# A helical minibinder against the transcriptional regulator TrmB

The surface covered by this binder has two neighbouring parts. One is a helix end and its following loop, rich in amide and aromatic side chains. The other is a long helix bearing both charged and hydrophobic residues. They belong to TrmB, a sugar-specific transcriptional regulator from Nitrososphaeria.

Target sequence: MDENTELTLIKNRPLERIFRNNIARVIDFLIINQQFNFTTAEISKSSEIPLRTVQRIIPQLVQNKIVIENKYKGKMKNYELNRNSKLVEILRLYSIETVNVFIEEALDEKRTRALISNSKLARIHPSTTVN

Starting binder, 72 residues: MEEFLEEVREDVKRIAREAPGEPKSEINIKAYYKYLAIISENTGLSREEIRELIDRVMDVIKDAIKEERAKQ

A model of the two together, with the target as the first chain:
Amino acid sequence: MDENTELTLIKNRPLERIFRNNIARVIDFLIINQQFNFTTAEISKSSEIPLRTVQRIIPQLVQNKIVIENKYKGKMKNYELNRNSKLVEILRLYSIETVNVFIEEALDEKRTRALISNSKLARIHPSTTVN
Amino acid sequence: MEEFLEEVREDVKRIAREAPGEPKSEINIKAYYKYLAIISENTGLSREEIRELIDRVMDVIKDAIKEERAKQ
Repeated sequence: MDENTELTLIKNRPLERIFRNNIARVIDFLIINQQFNFTTAEISKSSEIPLRTVQRIIPQLVQNKIVIENKYKGKMKNYELNRNSKLVEILRLYSIETVNVFIEEALDEKRTRALISNSKLARIHPSTTVN
Repeated sequence: MEEFLEEVREDVKRIAREAPGEPKSEINIKAYYKYLAIISENTGLSREEIRELIDRVMDVIKDAIKEERAKQ
């Protein structure tokens, strides 16, 4: 499995990584971009989900108080994460913790590689610094 | 901490300038993961401090993108 592909799934799509559906992908997008508002067309384009599918998903998220629909100004409705929802807070913490867990695993791997490299370097270049 | 957030602001403005025409979400995604990784690799912070700093970084990213878009 390609390292870049796995990092992208961890970083961009922590929920989709587990639940493997378009609803999780929409939620992942909104969590990362929680400080912004979006139309369904913008969500569709950025999440690479057909517009009709996003249009079906978003009302379900509004009904479940995960998403807030903003009143029509001009011709379009905008959507944002419901920051007042405890459910959203839990989902946000899950996303942050997912990244933290996998970053900790990557640091452990780097530390192990560094120990191996330092052992080889210590044989070639004995320590000369005693600070 | 204010020096770090100022570095974030300037870096995000640069990212936005180098990607004209990209949606705010694409600029935000790049910046968010860059700084989440940097913050999480800093072993001097507790998990709560990391979450709190991420929230502040998200606000800075939003403001930086808004400022750069206002020039366009």

The binder met the target through its second and third helices, and each mutant was built on and compared with the best design so far. All structures and effects reported here were computed rather than measured.

## K to T at position 24

Binder K24, in helix 2, lay against target F36 and F38 and hydrogen-bonded to the backbone of target N37. With threonine there, predicted affinity was about the same. Only the F36 contact remained, suggesting that the lysine's longer reach contributed little. The mutation was not kept.

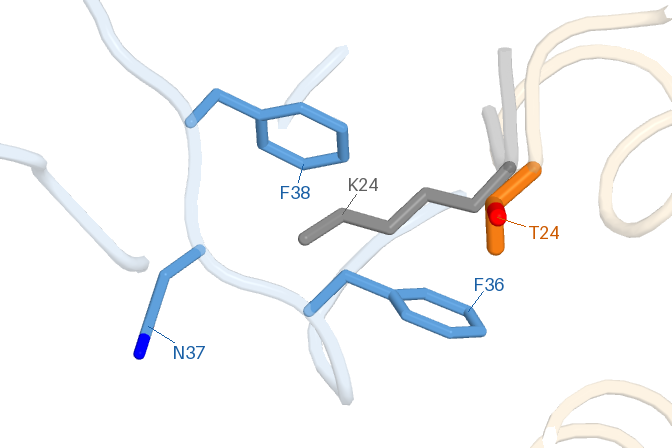
K to T at position 24, with the old side chain in gray, the new one in orange, and target F36, N37 and F38 in blue. Here and below, any dashes link polar atoms that lie close in one sampled model; the text goes by what most predictions agree on, which may be fewer bonds.

## A to K at position 37

Binder A37, in helix 2, only grazed target I103. Predicted affinity rose with lysine, making this the best design so far. The lysine reached target M1, while binder I29 met target I10 and binder Y33 moved from target K11 to L9. The longer side chain may have helped engage the target's N-terminal stretch.

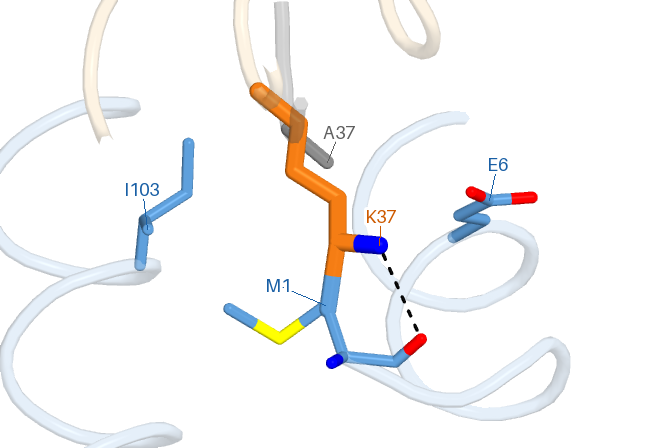
A to K at position 37, with target M1, E6 and I103.

## L to Y at position 36

Binder L36, in helix 2, rested on target V99. The tyrosine mutant underperformed in silico and was dropped. It still touched V99 and added a hydrogen bond to target N100, but the binder's contacts with target L9 and I10 disappeared. The ring probably fitted this hydrophobic spot less well than leucine.

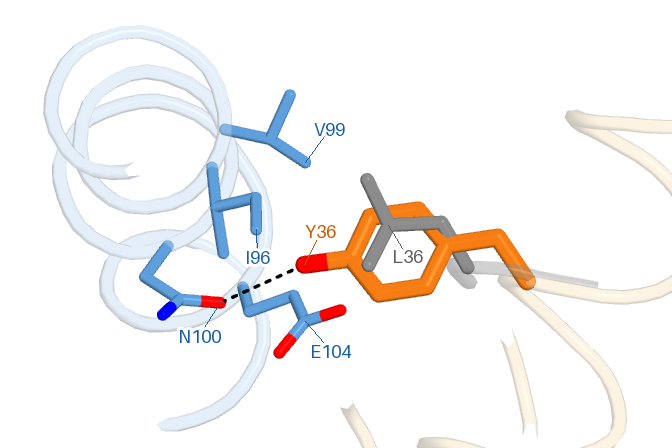
L to Y at position 36, with target I96, V99, N100 and E104.

## I to V at position 15

Binder I15, in helix 1, had no lasting contact with the target. Computed binding went up with valine, and this mutation was carried forward alongside K37. Valine made no lasting contact either. Binder Y33 returned to target K11, binder R47 gained target N100, and binder I29 lost target I10 and I32. The contacts did not explain the gain, though altered packing within the binder might.

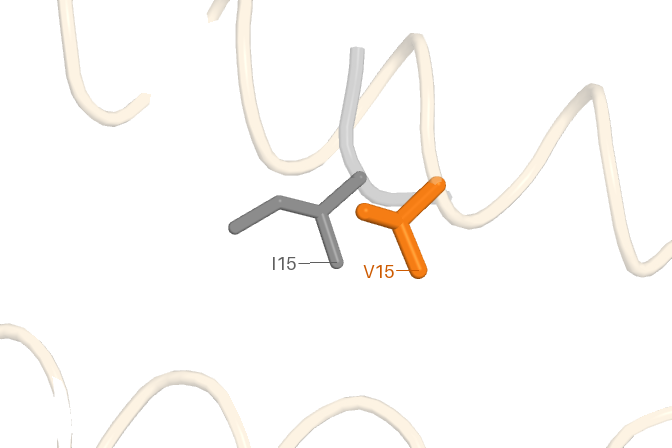
I to V at position 15, with no target residue near enough to show.

## Y to K at position 32

Binder Y32, in helix 2, leaned on target I32. Lysine made predicted binding far weaker and was rejected. It still reached I32, but the binder shifted, losing the contacts of its Y33, K37 and S40 with target V99, I103 and N100. A flexible, charged chain was probably a poor substitute for a broad ring.

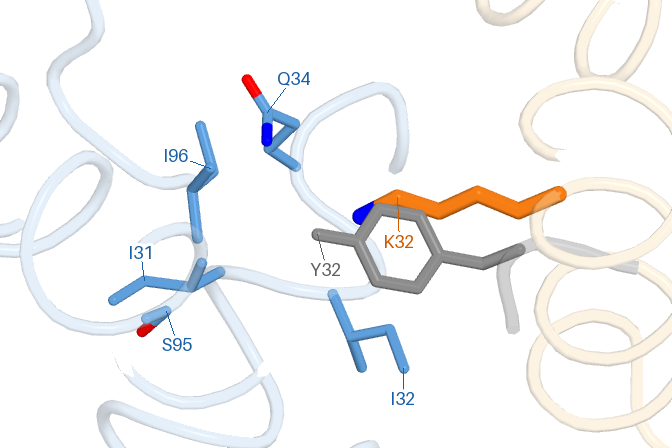
Y to K at position 32, with target I31, I32, Q34, S95 and I96.

## R to D at position 47

Binder R47, in helix 3, formed salt bridges with target E97 and E104 and lay against N100. Predicted affinity decreased with aspartate, so arginine stayed. The new residue held no steady contact, probably because it was too short and carried the same charge as the two glutamates.

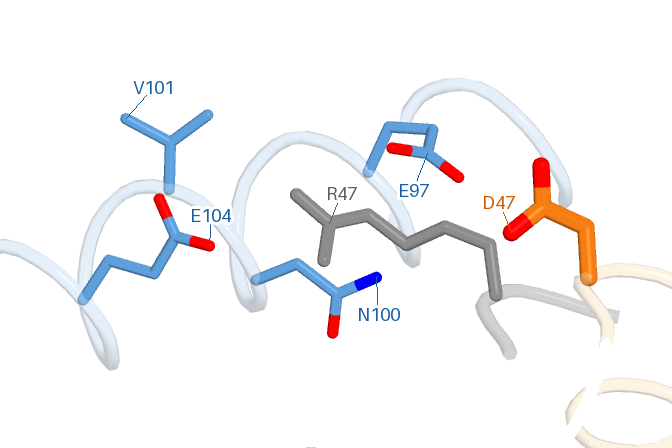
R to D at position 47, with target E97, N100, V101 and E104.

## N to Y at position 28

Binder N28, in helix 2, hydrogen-bonded to target N33, Q35 and the backbone of I32, and touched target F36. Computed binding went down sharply with tyrosine, which was discarded. The mutant could not be placed reliably on the target. A bulky ring presumably could not reproduce the small amide's hydrogen bonds.

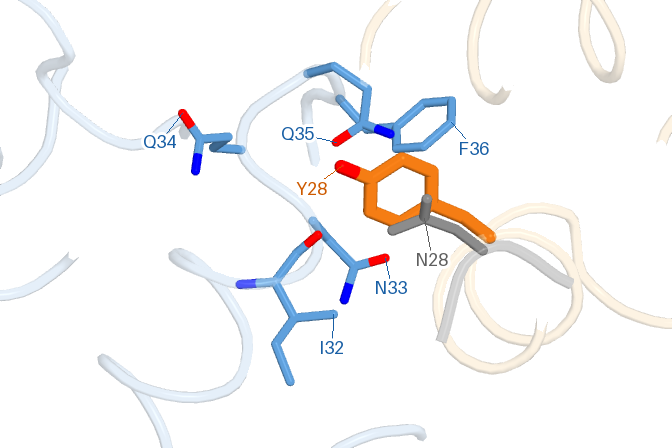
N to Y at position 28, with the designs superimposed, beside target I32, N33, Q34, Q35 and F36.

## N to F at position 28

The same binder asparagine, bonded to target I32, N33 and Q35, was next replaced by phenylalanine. Predicted affinity fell steeply, and N28 was retained. Again no trustworthy binding arrangement emerged. Phenylalanine's side chain cannot form these hydrogen bonds, and any packing against target F36 apparently did not compensate.

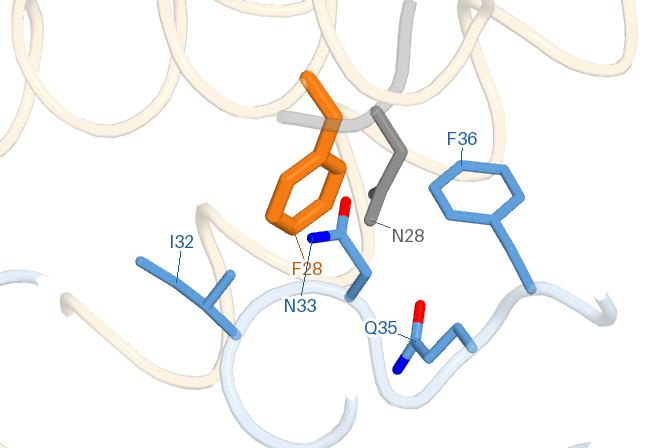
N to F at position 28, with target I32, N33, Q35 and F36.

## M to Q at position 58

Binder M58, in helix 3, sat against target Q34 and Q35, and its backbone hydrogen-bonded to Q35. Glutamine left computed binding essentially unchanged and was not adopted. It kept those contacts and added hydrogen bonds to target Q34, R92 and the I32 backbone. These may only have repaid the cost of taking an amide out of water.

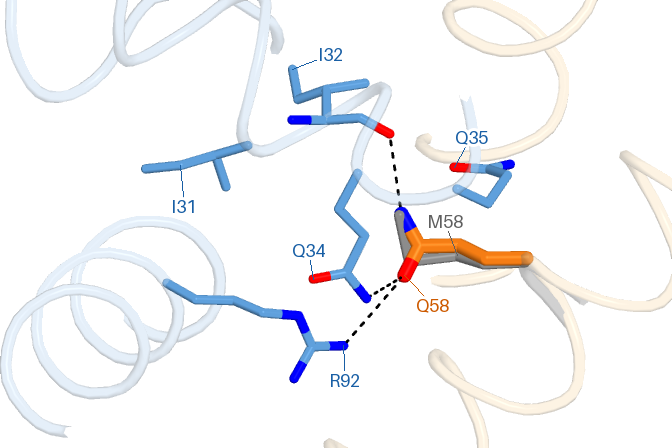
M to Q at position 58, with target I31, I32, Q34, Q35 and R92.

## I to F at position 61

Binder I61, in helix 3, just brushed target Q35. The phenylalanine mutant performed about equally in silico, so isoleucine stayed. The ring was similarly marginal to Q35, and its extra bulk seemed to find no new surface to cover.

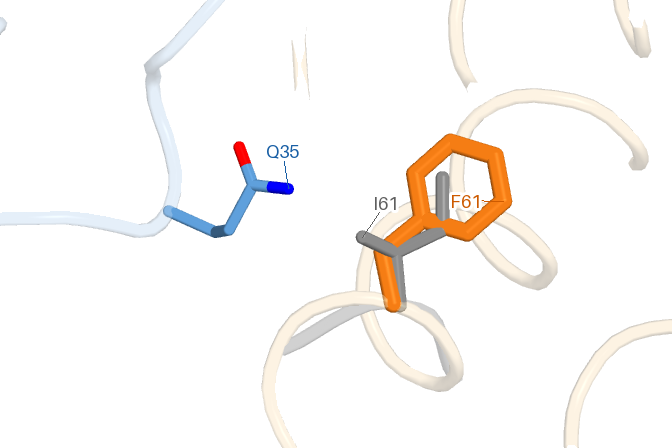
I to F at position 61, with target Q35.

## L to P at position 36

Proline took the place of binder L36, which contacted target V99. Predicted binding was much weaker, and the mutant was set aside. Proline had no stable contact and the binder moved, with its Y33 also leaving V99. Besides removing the leucine's packing, proline may have distorted helix 2, since it lacks a backbone NH.

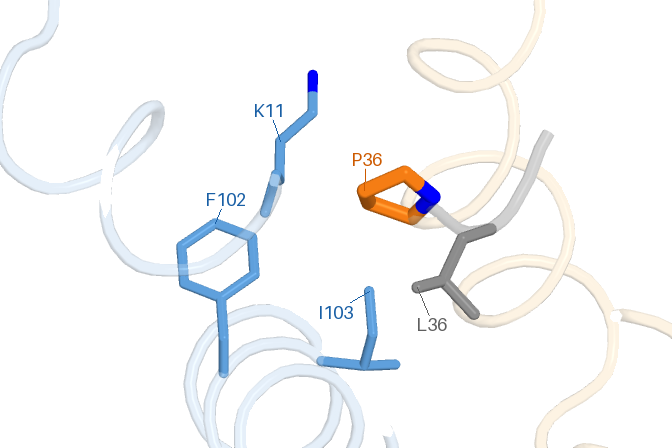
L to P at position 36, with the designs superimposed, beside target K11, F102 and I103.

## N to R at position 28

Binder N28, with its hydrogen bonds to target I32, N33 and Q35, was changed to arginine. This mutant underperformed badly in silico and was not kept. Its position on the target was uncertain. Arginine is a good hydrogen-bond donor, so all three substitutions together suggested a need for asparagine's compact shape as well as its polarity.

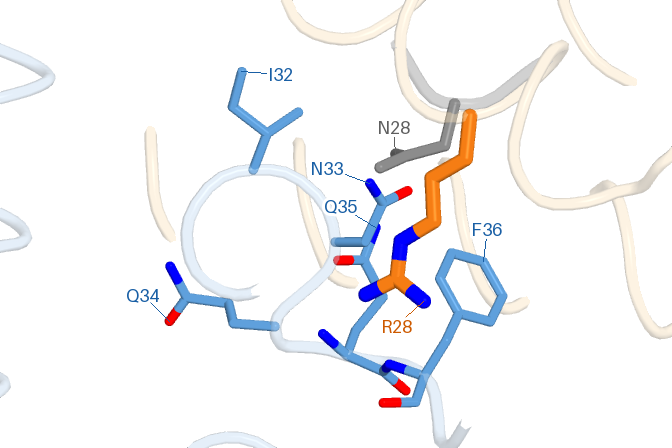
N to R at position 28, with the designs superimposed, beside target I32, N33, Q34, Q35 and F36.

## K to I at position 62

Binder K62, in helix 3, lay along target Q35 and F36. With isoleucine, predicted affinity decreased greatly, so lysine remained. Isoleucine touched all of target N33 through F36, but the binder was displaced and its N28 lost the hydrogen bond to Q35. A branched hydrophobic residue may have suited this largely polar patch poorly, despite touching more of it.

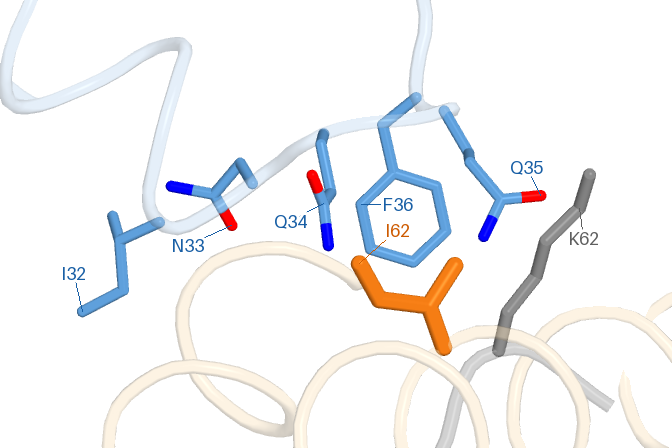
K to I at position 62, with target I32, N33, Q34, Q35 and F36.

## I to K at position 61

Binder I61, in only light contact with target Q35, was changed to lysine. Computed binding went down a long way, and the mutation was rejected. Lysine merely grazed target I32, while the binder shifted and its N28 lost the bond to Q35. Since phenylalanine was tolerated, this position probably needed hydrophobicity, perhaps to support the binder's own fold.

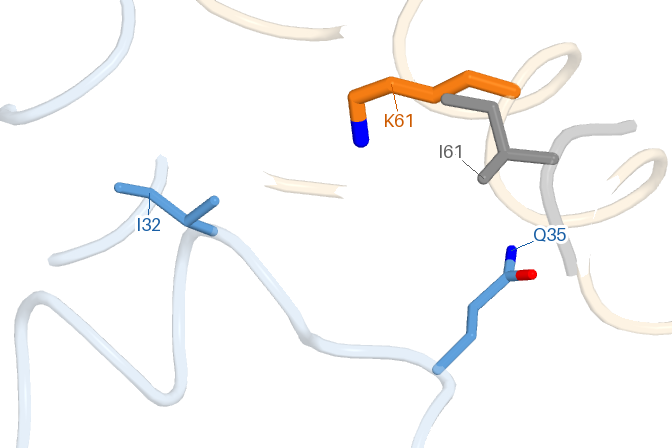
I to K at position 61, with target I32 and Q35.

## Y to L at position 32

Leucine replaced binder Y32, the ring resting on target I32. Predicted affinity fell, though less than with lysine, and tyrosine was retained. Leucine scarcely reached target I10 and I32, and the binder changed position, losing contacts with target K11, V99 and I103. Hydrophobicity alone seemed insufficient without the ring's size and shape.

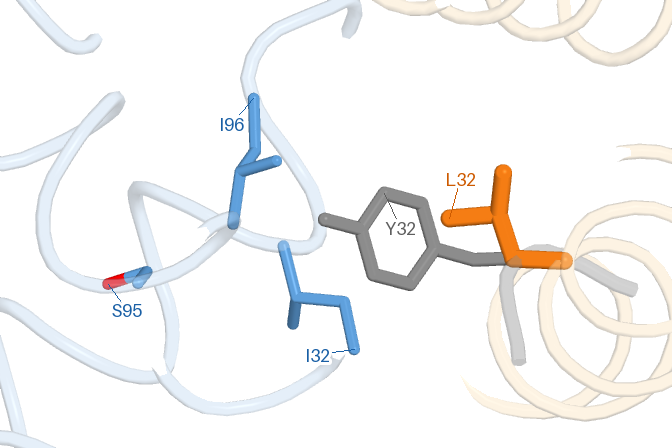
Y to L at position 32, with target I32, S95 and I96.

## R to S at position 51

Binder R51, in helix 3, touched target R92 and L93, bringing two positive charges close together. Serine made no clear difference to predicted affinity and was not carried forward. It hydrogen-bonded to R92 but no longer reached L93, so relief from repulsion may have been offset by lost packing.

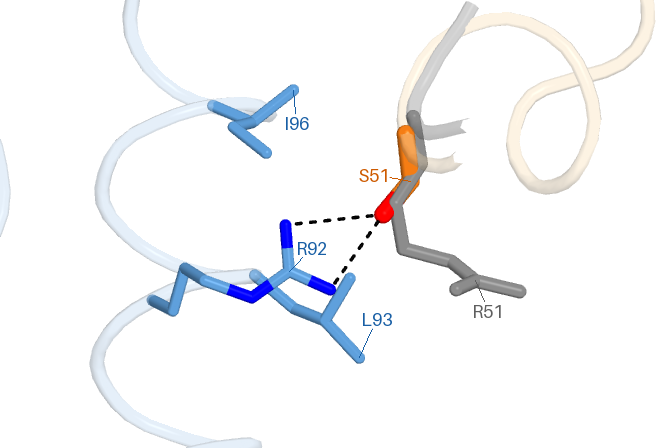
R to S at position 51, with target R92, L93 and I96.

## D to Q at position 55

Binder D55, in helix 3, made a salt bridge with target R92. Predicted binding was weaker with glutamine, so aspartate stayed. The neutral amide only skimmed target Q34 and R92, pointing to the lost charge pair as the likely cause.

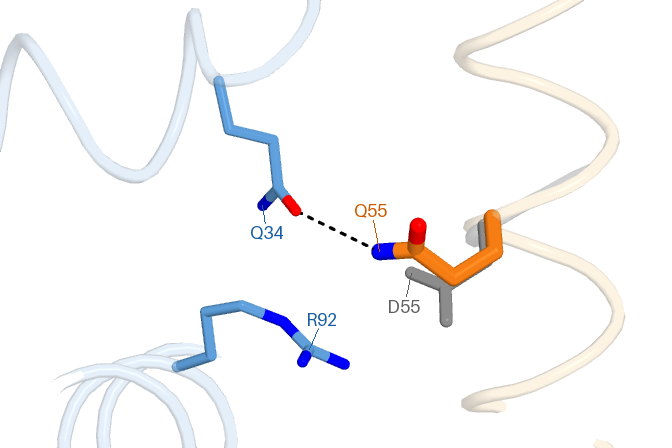
D to Q at position 55, with target Q34 and R92.

## L to A at position 36

Binder L36, seated on target V99, was shortened to alanine. Predicted affinity fell heavily, and leucine was kept. Alanine made no persistent contact, and binder R47 lost its salt bridge to target E104. Because alanine favors helices, missing hydrophobic bulk was the likelier cause, and it could also account for the proline result.

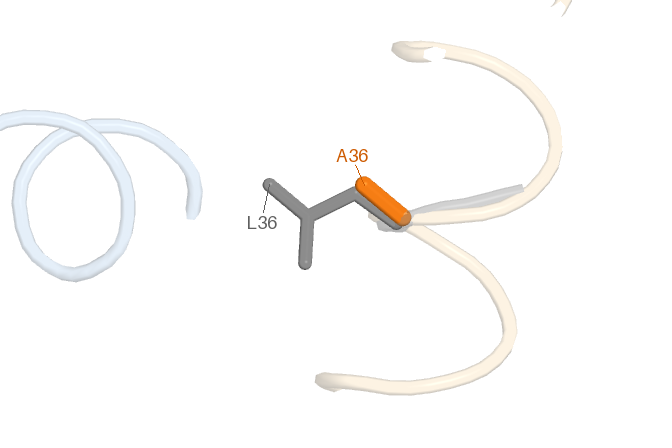
L to A at position 36, with the designs superimposed and no target residue near enough to show.

## S to H at position 40

Binder S40, in helix 2, hydrogen-bonded to target N100 and touched I103. Computed binding held about level with histidine, which was not adopted. Histidine kept both partners and added a hydrogen bond to target E104. The site apparently had room for a larger polar residue but gained little from it.

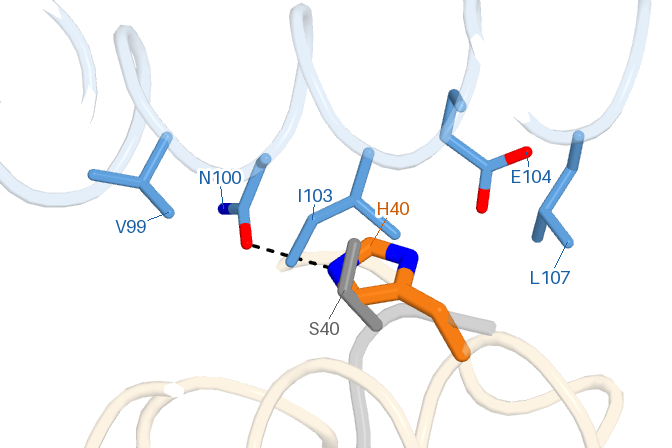
S to H at position 40, with target V99, N100, I103, E104 and L107.

## The final design

The best design overall carried two mutations, A to K at position 37 and I to V at position 15. It far outperformed the starting binder in silico, and its interface was predicted with confidence. In this model, binder K37 lay against target I103 rather than M1.

Final sequence: MEEFLEEVREDVKRVAREAPGEPKSEINIKAYYKYLKIISENTGLSREEIRELIDRVMDVIKDAIKEERAKQ

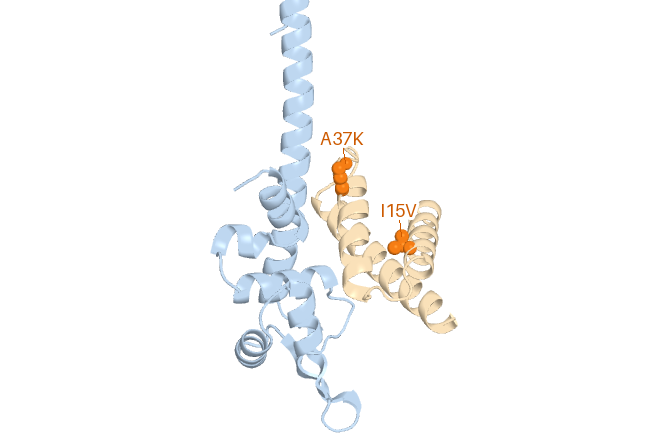
The final complex, with the target in pale blue, the binder in pale orange, and the side chains at binder positions 15 and 37 as orange spheres.

## What this target wants from a binder

The predictions favored a compact asparagine at binder position 28, hydrogen-bonded to target I32, N33 and Q35. They also favored tyrosine at binder position 32 against target I32, and leucine at 36 against target V99. Two charge pairs supported these contacts: binder R47 with target E97 and E104, and binder D55 with target R92.

Elsewhere on the binder, the models preferred lysine at 37 and 62, a hydrophobic residue at 61, and valine over isoleucine at 15, away from the interface. Positions 24, 40, 51 and 58 each tolerated the one substitution tried.

The predictions argued against large side chains at binder position 28, lysine or leucine at 32, and alanine, proline or tyrosine at 36. They also disfavored breaking either charge pair, or placing lysine at 61 or isoleucine at 62. Extra hydrogen bonds or contacts did not by themselves mean stronger predicted binding.